Scientist: The target is branched-chain-amino-acid aminotransferase-like protein 2, or possibly one domain of it: MPALDPALYRDGVRLHLCGTRLAGQPQLAGIKHLNRLEQVLARAEWNDPAIAEGLLCDMHGNAVSATAANLFAVIDGVPVTPALERCGVAGVLRAELLEAFPRVAVRDLPLAECLAASELFLSSGVRGILPVQAVGDRVFVPGPVTRAMQAHWRGLGFPTEQA

The starting binder is a nanobody, numbered sequentially rather than by an antibody scheme: QVKLQESGGGLVQPGESLTLSCAVSVRLLRIIVMGWYRQAPGKQREMVASIESNGFPLYLDSVKGRFTVSRDNTKNTVKLQMNSLKPEDTAIYYCNAVPYSPSGLAVYWGQGTQVTVSS

Predicted complex (target, then binder):
Amino acid sequence: MPALDPALYRDGVRLHLCGTRLAGQPQLAGIKHLNRLEQVLARAEWNDPAIAEGLLCDMHGNAVSATAANLFAVIDGVPVTPALERCGVAGVLRAELLEAFPRVAVRDLPLAECLAASELFLSSGVRGILPVQAVGDRVFVPGPVTRAMQAHWRGLGFPTEQA
Amino acid sequence: QVKLQESGGGLVQPGESLTLSCAVSVRLLRIIVMGWYRQAPGKQREMVASIESNGFPLYLDSVKGRFTVSRDNTKNTVKLQMNSLKPEDTAIYYCNAVPYSPSGLAVYWGQGTQVTVSS
Repeated sequence: MPALDPALYRDGVRLHLCGTRLAGQPQLAGIKHLNRLEQVLARAEWNDPAIAEGLLCDMHGNAVSATAANLFAVIDGVPVTPALERCGVAGVLRAELLEAFPRVAVRDLPLAECLAASELFLSSGVRGILPVQAVGDRVFVPGPVTRAMQAHWRGLGFPTEQA
Repeated sequence: QVKLQESGGGLVQPGESLTLSCAVSVRLLRIIVMGWYRQAPGKQREMVASIESNGFPLYLDSVKGRFTVSRDNTKNTVKLQMNSLKPEDTAIYYCNAVPYSPSGLAVYWGQGTQVTVSS
């Protein structure tokens, strides 16, 4: 797997805030085509190559994930990852972080709270841990929680970024 | 009871060097990452450099080649060697540490040390 540009691990990626929402209603059980439609619509919302992923919310206005990664927000010094029981896909790196850091809160994350976080970062098994520098016009600065998570993942033997 | 103590700030001329140092009050604490952040008046705090326990560093792009971060795991100290200082490097510099903790992930900050590069 080719390594990403090291600058993305240092400075973070830009996200588009998607207007497309994820459906999570139990009454729609077995309607798998809605998830594919939502992903197609979300992916169509941007064409700017400087935007790495889209931020997806559920029908209740909670942030859920990025288009191809799990989401973490640091709120009052505590990392929070959205609960995924109703929608979203729980990745293997998210599971690793929850096991290694049991104080990470798993709960619904209203979009306003997400956008007010001191740090945002994405996790995926393919790309590792990427800070988020922007969601639309809202700017974030990569911080010490993101650096600690990156250090943990690197310590498990995954690719080393050059400074 | 974890406390961080910065030292080494001061007033310098452009092109000069300073060494910042930071010690963590508890030496048996295993620390995931240590680093230096800075904040100029009216600006957001930004990472200048971070360093993992294995010595892997990260640098703000504008300081690469001029600044070097290092840590001593036995003393739980981190240093920032700042060469070729420029007026835009003027800021309060904060030491940071994130230890492993049985009670969870905790982020510790120092009180800050002023670095002023005359214009």

Where does it sit?

Colleague: Mainly along the target helix from Pro144 to Gly155, with Arg10 and the loop around Phe101 nearby. All structures and binding outcomes here are computed, not measured.

Scientist: The first trial is R30N+V33Y+F56Y. Binder Arg30 has no stable contact, Val33 touches target Arg147 and Ala148, and Phe56 touches target Arg154 and Gln162. What does this do to binding?

Colleague: It impairs predicted binding, and no reliable pose emerges. Tyrosine may be too bulky at 33, though the edits aren't separated.

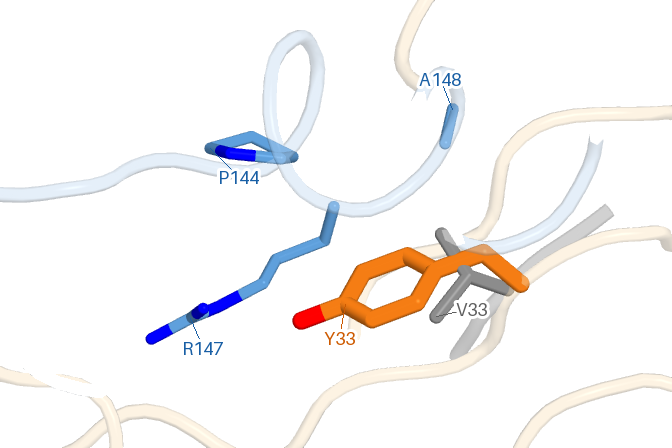
V33Y near target Pro144, Arg147 and Ala148, with the old side chain gray, the new one orange and target residues blue. Here and below, any dashes link polar atoms that lie close in one sampled model; some don't hold up in repeat predictions, and the text doesn't count them.

Scientist: Next is E52V+Y100N+L105H. Binder Glu52 forms a salt bridge with target Arg154, Tyr100 grazes target Phe101, and Leu105 meets target Pro79, Phe101, Val145 and Met149. Better or worse than the start?

Colleague: Much worse in the prediction, with no dependable pose. Removing the acid and putting polar histidine into a hydrophobic patch could both contribute.

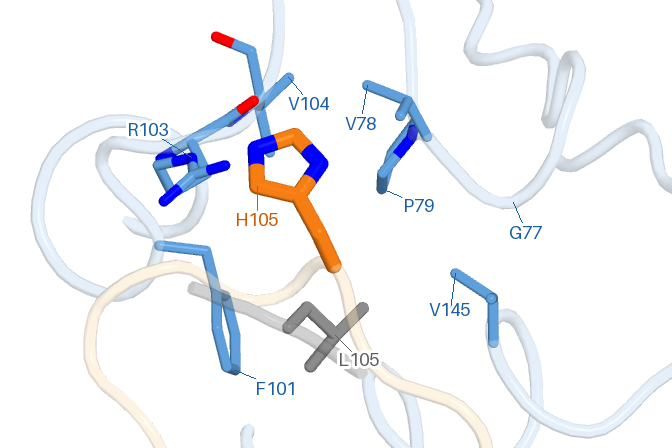
L105H overlaid on the earlier pose, near target Pro79, Phe101 and Val145.

Scientist: What happens to affinity with S50W+E52I+N54D? Binder Ser50 has no regular partner, Glu52 contacts target Ala151 and Arg154, and Asn54 brushes that arginine.

Colleague: Predicted affinity falls sharply, and the placement is uncertain. Isoleucine cannot form the salt bridge, and tryptophan may crowd the helix.

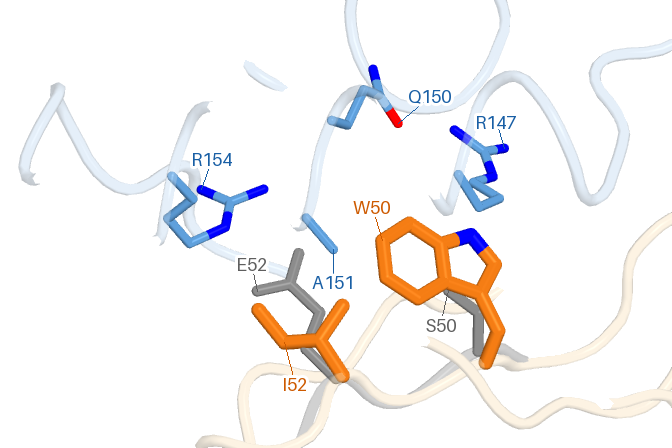
E52I+S50W overlaid on the earlier pose, near target Arg147, Ala151 and Arg154.

Scientist: Explain F56Y+Y100S+S103G. Binder Phe56 lies against target Arg154 and Gln162, while Tyr100 and Ser103 just reach target Phe101 and Arg103, respectively.

Colleague: It enhances predicted binding and becomes the best design so far. Tyr56 stays against target Arg154 and adds a hydrogen bond to Gln162. Ser100 makes no lasting contact, but Gly103's backbone hydrogen-bonds to target Arg103, perhaps helped by glycine's flexibility. Either new bond could account for the gain.

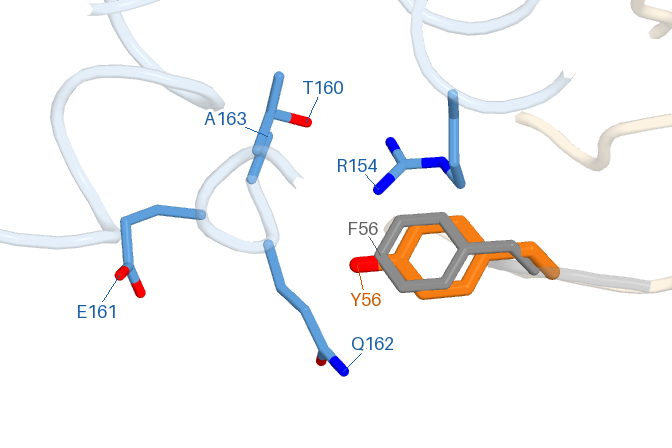
F56Y near target Arg154 and Gln162.

Scientist: Would S50N+Y59H+N96Y be a better one to order? Binder Ser50 skims target Arg147, Tyr59 skims target Arg10, and Asn96 rests on target Pro144.

Colleague: No, modelled binding drops steeply. Those contacts persist and binder Tyr37 gains a hydrogen bond to target Pro142's backbone, but binder Val33 and Met47 lose target Arg147. The larger side chains may push the binder off the helix.

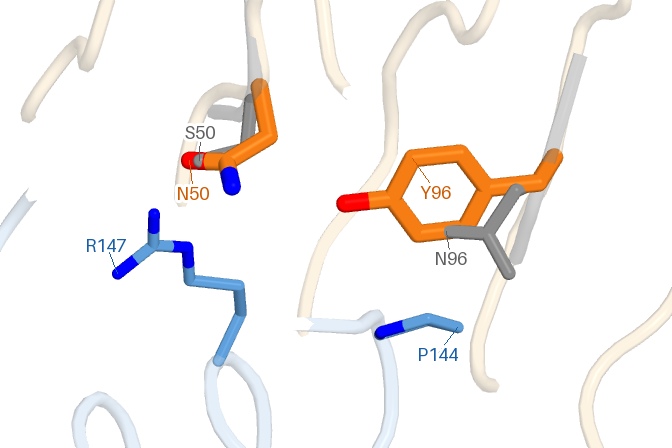
N96Y+S50N near target Pro144 and Arg147.

Scientist: How does affinity respond to I32Y+E52Y+Y56S+V98M? Binder Ile32 and Val98 touch target Ala148, Val98 also meets Pro144, and Glu52 and Tyr56 hold target Arg154.

Colleague: Computed affinity plunges, without a credible pose. Both of those Arg154 partners are replaced, and the larger residues may not fit against Ala148.

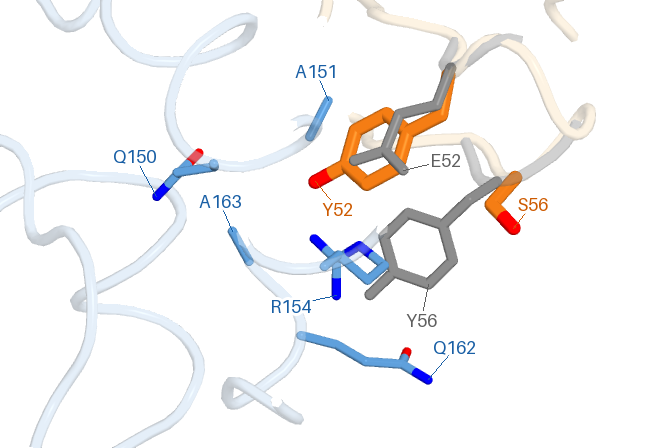
E52Y+Y56S overlaid on the earlier pose, near target Ala151, Arg154 and Gln162.

Scientist: What does I31L+L58M+P102L do? Binder Ile31 and Pro102 have no stable partners, while Leu58 touches target Arg10, Arg147 and Ala163.

Colleague: It strengthens predicted binding and is carried forward. Met58 keeps both arginines, Leu102 grazes target Arg103, and Leu31 stays clear. Binder Lys64 also no longer sits near target Arg10. That may ease repulsion, but no single edit can take credit.

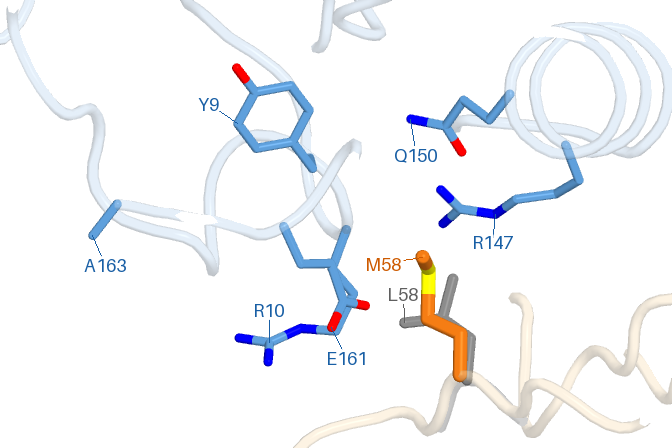
L58M near target Arg10, Arg147 and Ala163.

Scientist: Binder Tyr56 now lies against target Arg154 and hydrogen-bonds to target Glu161. Is Y56N better or worse than the best design so far?

Colleague: Worse; predicted binding drops. Asparagine hardly reaches either residue. Since this is a lone edit, it suggests the ring's broad contact with the arginine matters.

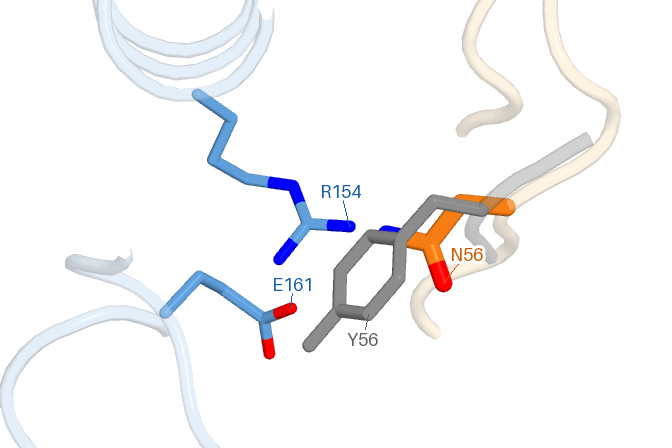
Y56N near target Arg154 and Glu161.

Scientist: Binder Ala106 has no consistent target contact. What happens to affinity with A106L?

Colleague: Predicted affinity holds about steady, and alanine stays. Leucine finds no partner either, so its extra hydrophobic surface probably goes unused.

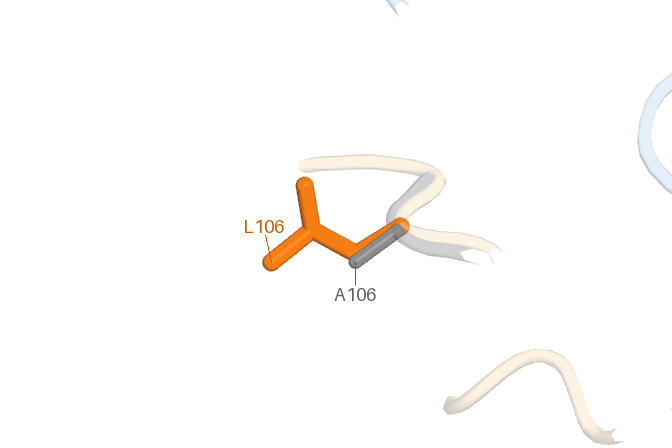
A106L, with no target residue close enough to draw.

Scientist: Explain Y56A+M58E+V107M. Binder Tyr56 contacts target Arg154 and Glu161, Met58 contacts target Arg10 and Arg147, and Val107 contacts target Pro144.

Colleague: It severely impairs predicted binding, leaving no trustworthy pose. Losing the ring probably contributes, and an acid near two arginines doesn't rescue the combination.

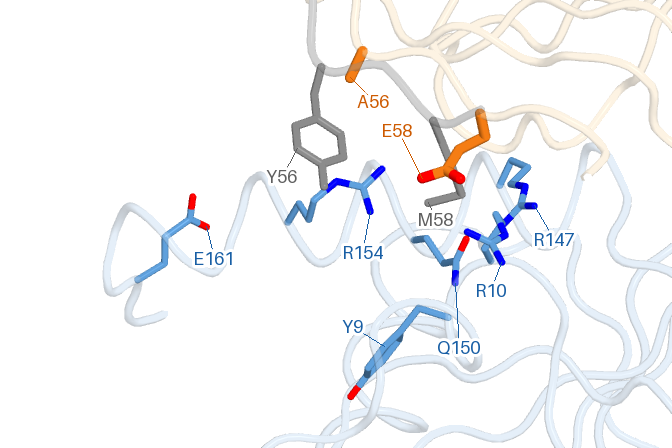
M58E+Y56A near target Arg10, Arg147 and Arg154.

Scientist: Should I order R30N+V33Y+G104E+A106L? Binder Val33 sits on target Arg147 and Ala148, Gly104 brushes target Arg103, and Arg30 and Ala106 lack partners.

Colleague: It is predicted to bind far worse. Glu104 gains a salt bridge with target Arg103, but Tyr33 trades target Ala148 for Pro144. Binder Ile32 loses Ala148 and Asn96 loses Pro144. Tyrosine plausibly wedges the surfaces apart, although both trials containing it also carry R30N.

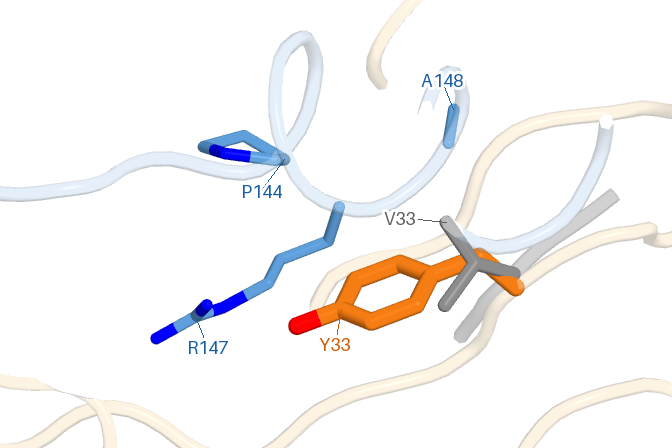
V33Y near target Pro144, Arg147 and Ala148.

Scientist: Binder Pro99, in CDR3, makes no lasting target contact. How does P99A affect affinity?

Colleague: Predicted affinity rises, making this the best design so far. Alanine makes no lasting contact either, so contacts don't explain it. Removing proline's backbone constraint may let the loop settle better.

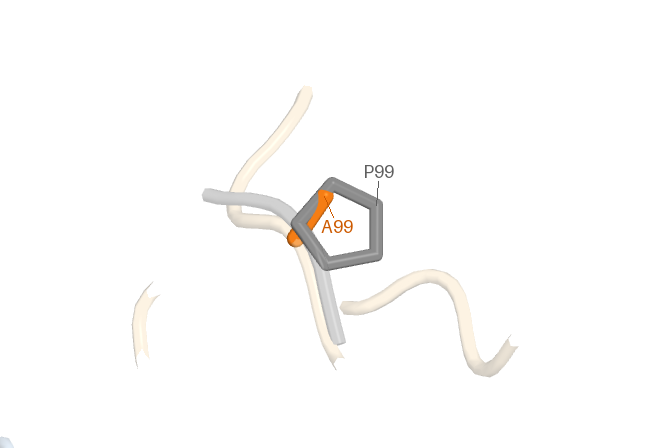
P99A, with no target residue close enough to draw.

Scientist: What does I32R+V33L+E52L+Y56D do? Binder Ile32 touches target Phe101 and Ala148, Val33 touches target Arg147 and Ala148, and Glu52 and Tyr56 engage target Arg154.

Colleague: It greatly weakens modelled binding, and the pose is unresolved. A charge enters a hydrophobic patch while the original salt bridge and the ring disappear. Any of these could be responsible.

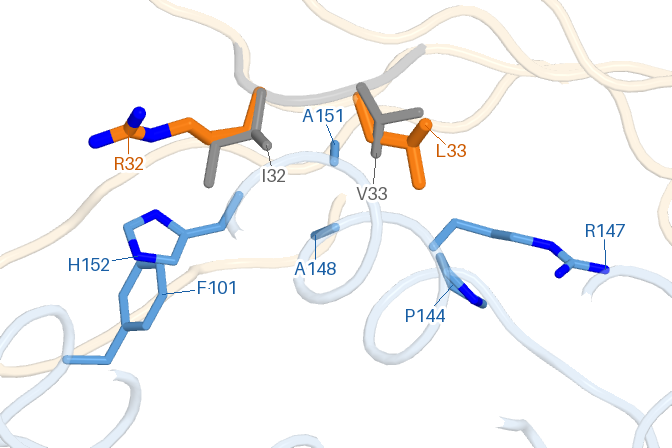
I32R+V33L overlaid on the earlier pose, near target Phe101, Arg147 and Ala148.

Scientist: Is I32L+N54T+P57L+S101R better or worse? Of these binder residues, only Ile32 consistently meets the target, at Phe101 and Ala148.

Colleague: Better; predicted binding improves, and all four edits are kept. Leu32 adds target His152, Thr54 grazes target Arg154 and Gly155, and Leu57 and Arg101 remain unengaged. Binder Leu105 gains target Ala148, while Asn96 loses target Pro144. Fuller coverage of the helix may explain it, though no edit is isolated.

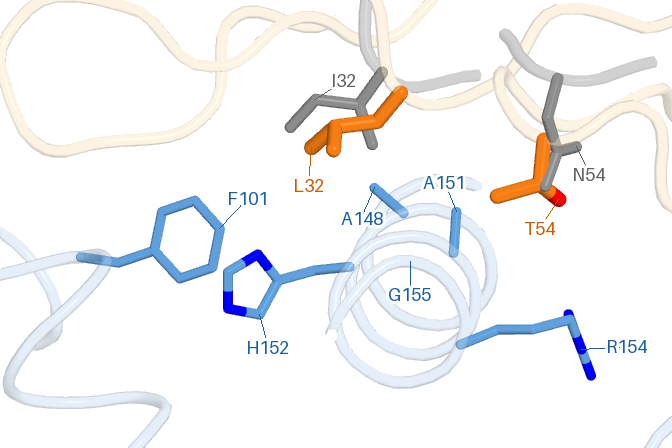
I32L+N54T near target Phe101, Ala148, His152 and Arg154.

Scientist: What happens to affinity with M58L+S100I+L102F+V107P? Binder Met58 touches target Arg10 and Arg147, Ser100 and Leu102 skim target Phe101 and Arg103, and Val107 rests on target Pro144.

Colleague: Computed affinity falls. Leu58 swaps target Arg10 for Ala163, Pro107 shifts to target Val145, and Phe102 still only skims. Ile100 presses on target Phe101, which binder Leu32 loses, and binder Asn96 regains Pro144. With gains and losses mixed, the cause is unclear.

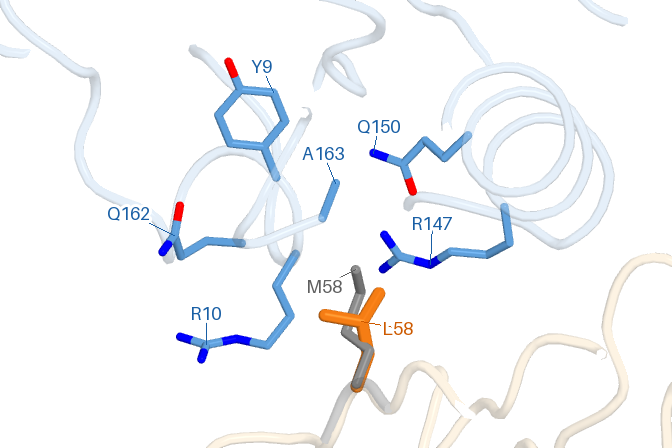
M58L near target Arg10, Arg147 and Ala163.

Scientist: Explain Y56E+M58Q+V98L+V107M. Binder Tyr56 covers target Arg154, Met58 touches target Arg10 and Arg147, and Val98 and Val107 share target Pro144.

Colleague: It sharply impairs predicted binding, with no convincing pose. Glutamate may be a poor substitute for the ring even beside an arginine, and longer side chains may crowd Pro144.

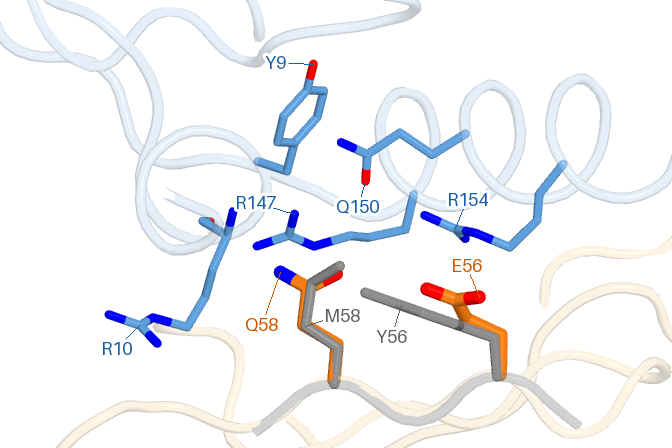
M58Q+Y56E overlaid on the earlier pose, near target Arg10, Arg147 and Arg154.

Scientist: Would you order E52Y+Y56H+G104K? Binder Glu52 and Tyr56 hold target Arg154, and Gly104 lightly touches target Phe101 and Arg103.

Colleague: No, predicted binding is far worse, and the binder cannot be placed reliably. The salt bridge is removed, and lysine might be repelled by target Arg103.

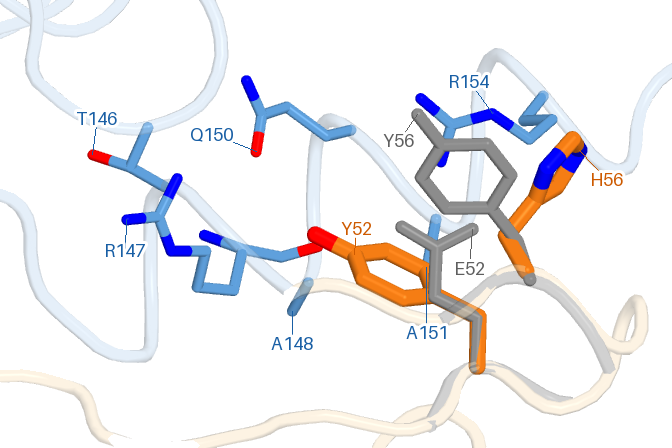
E52Y+Y56H overlaid on the earlier pose, near target Arg147, Ala151 and Arg154.

Scientist: Which design is best overall?

Colleague: The one carrying I31L+I32L+N54T+F56Y+P57L+L58M+P99A+Y100S+S101R+P102L+S103G. It has a confidently modelled interface and far better predicted binding than the start: QVKLQESGGGLVQPGESLTLSCAVSVRLLRLLVMGWYRQAPGKQREMVASIESTGYLMYLDSVKGRFTVSRDNTKNTVKLQMNSLKPEDTAIYYCNAVASRLGGLAVYWGQGTQVTVSS

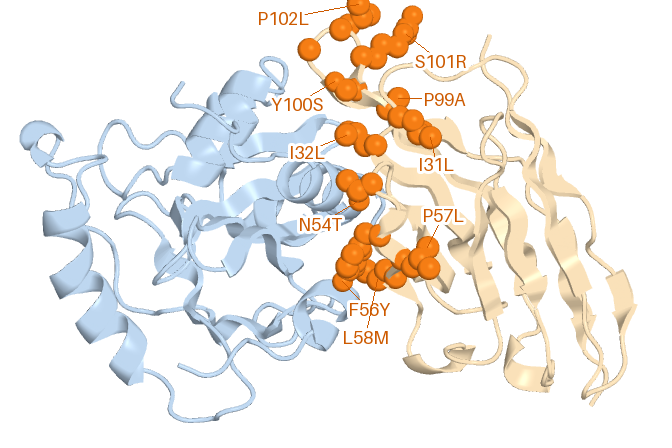
The final complex, with the target pale blue, the binder pale orange and side chains that differ from the start as orange spheres.

Scientist: So what does this target want from a binder?

Colleague: The predictions favor a close, largely hydrophobic fit along the helix. That means valines at binder positions 33, 98 and 107 against target Pro144, Arg147 and Ala148, and leucines at 32 and 105 against target Phe101 and the helix. Binder Met47 and Met58 lie against target Arg147, and framework Tyr37 and Trp109 cover target Pro144.

At target Arg154, they favor glutamate at binder 52 and an aromatic ring at 56, with tyrosine in the best design. Every replacement of Glu52 fares badly, though always alongside other edits. In CDR3, they favor alanine over proline at 99, and the best design uses Gly103 for a backbone hydrogen bond to target Arg103.

They argue against shrinking position 56 and, less certainly because the edits come in groups, against bulk at 33, 50, 96 or 98 and polar side chains at 32 or 105. A new salt bridge at the edge is not predicted to make up for disturbed packing on the helix.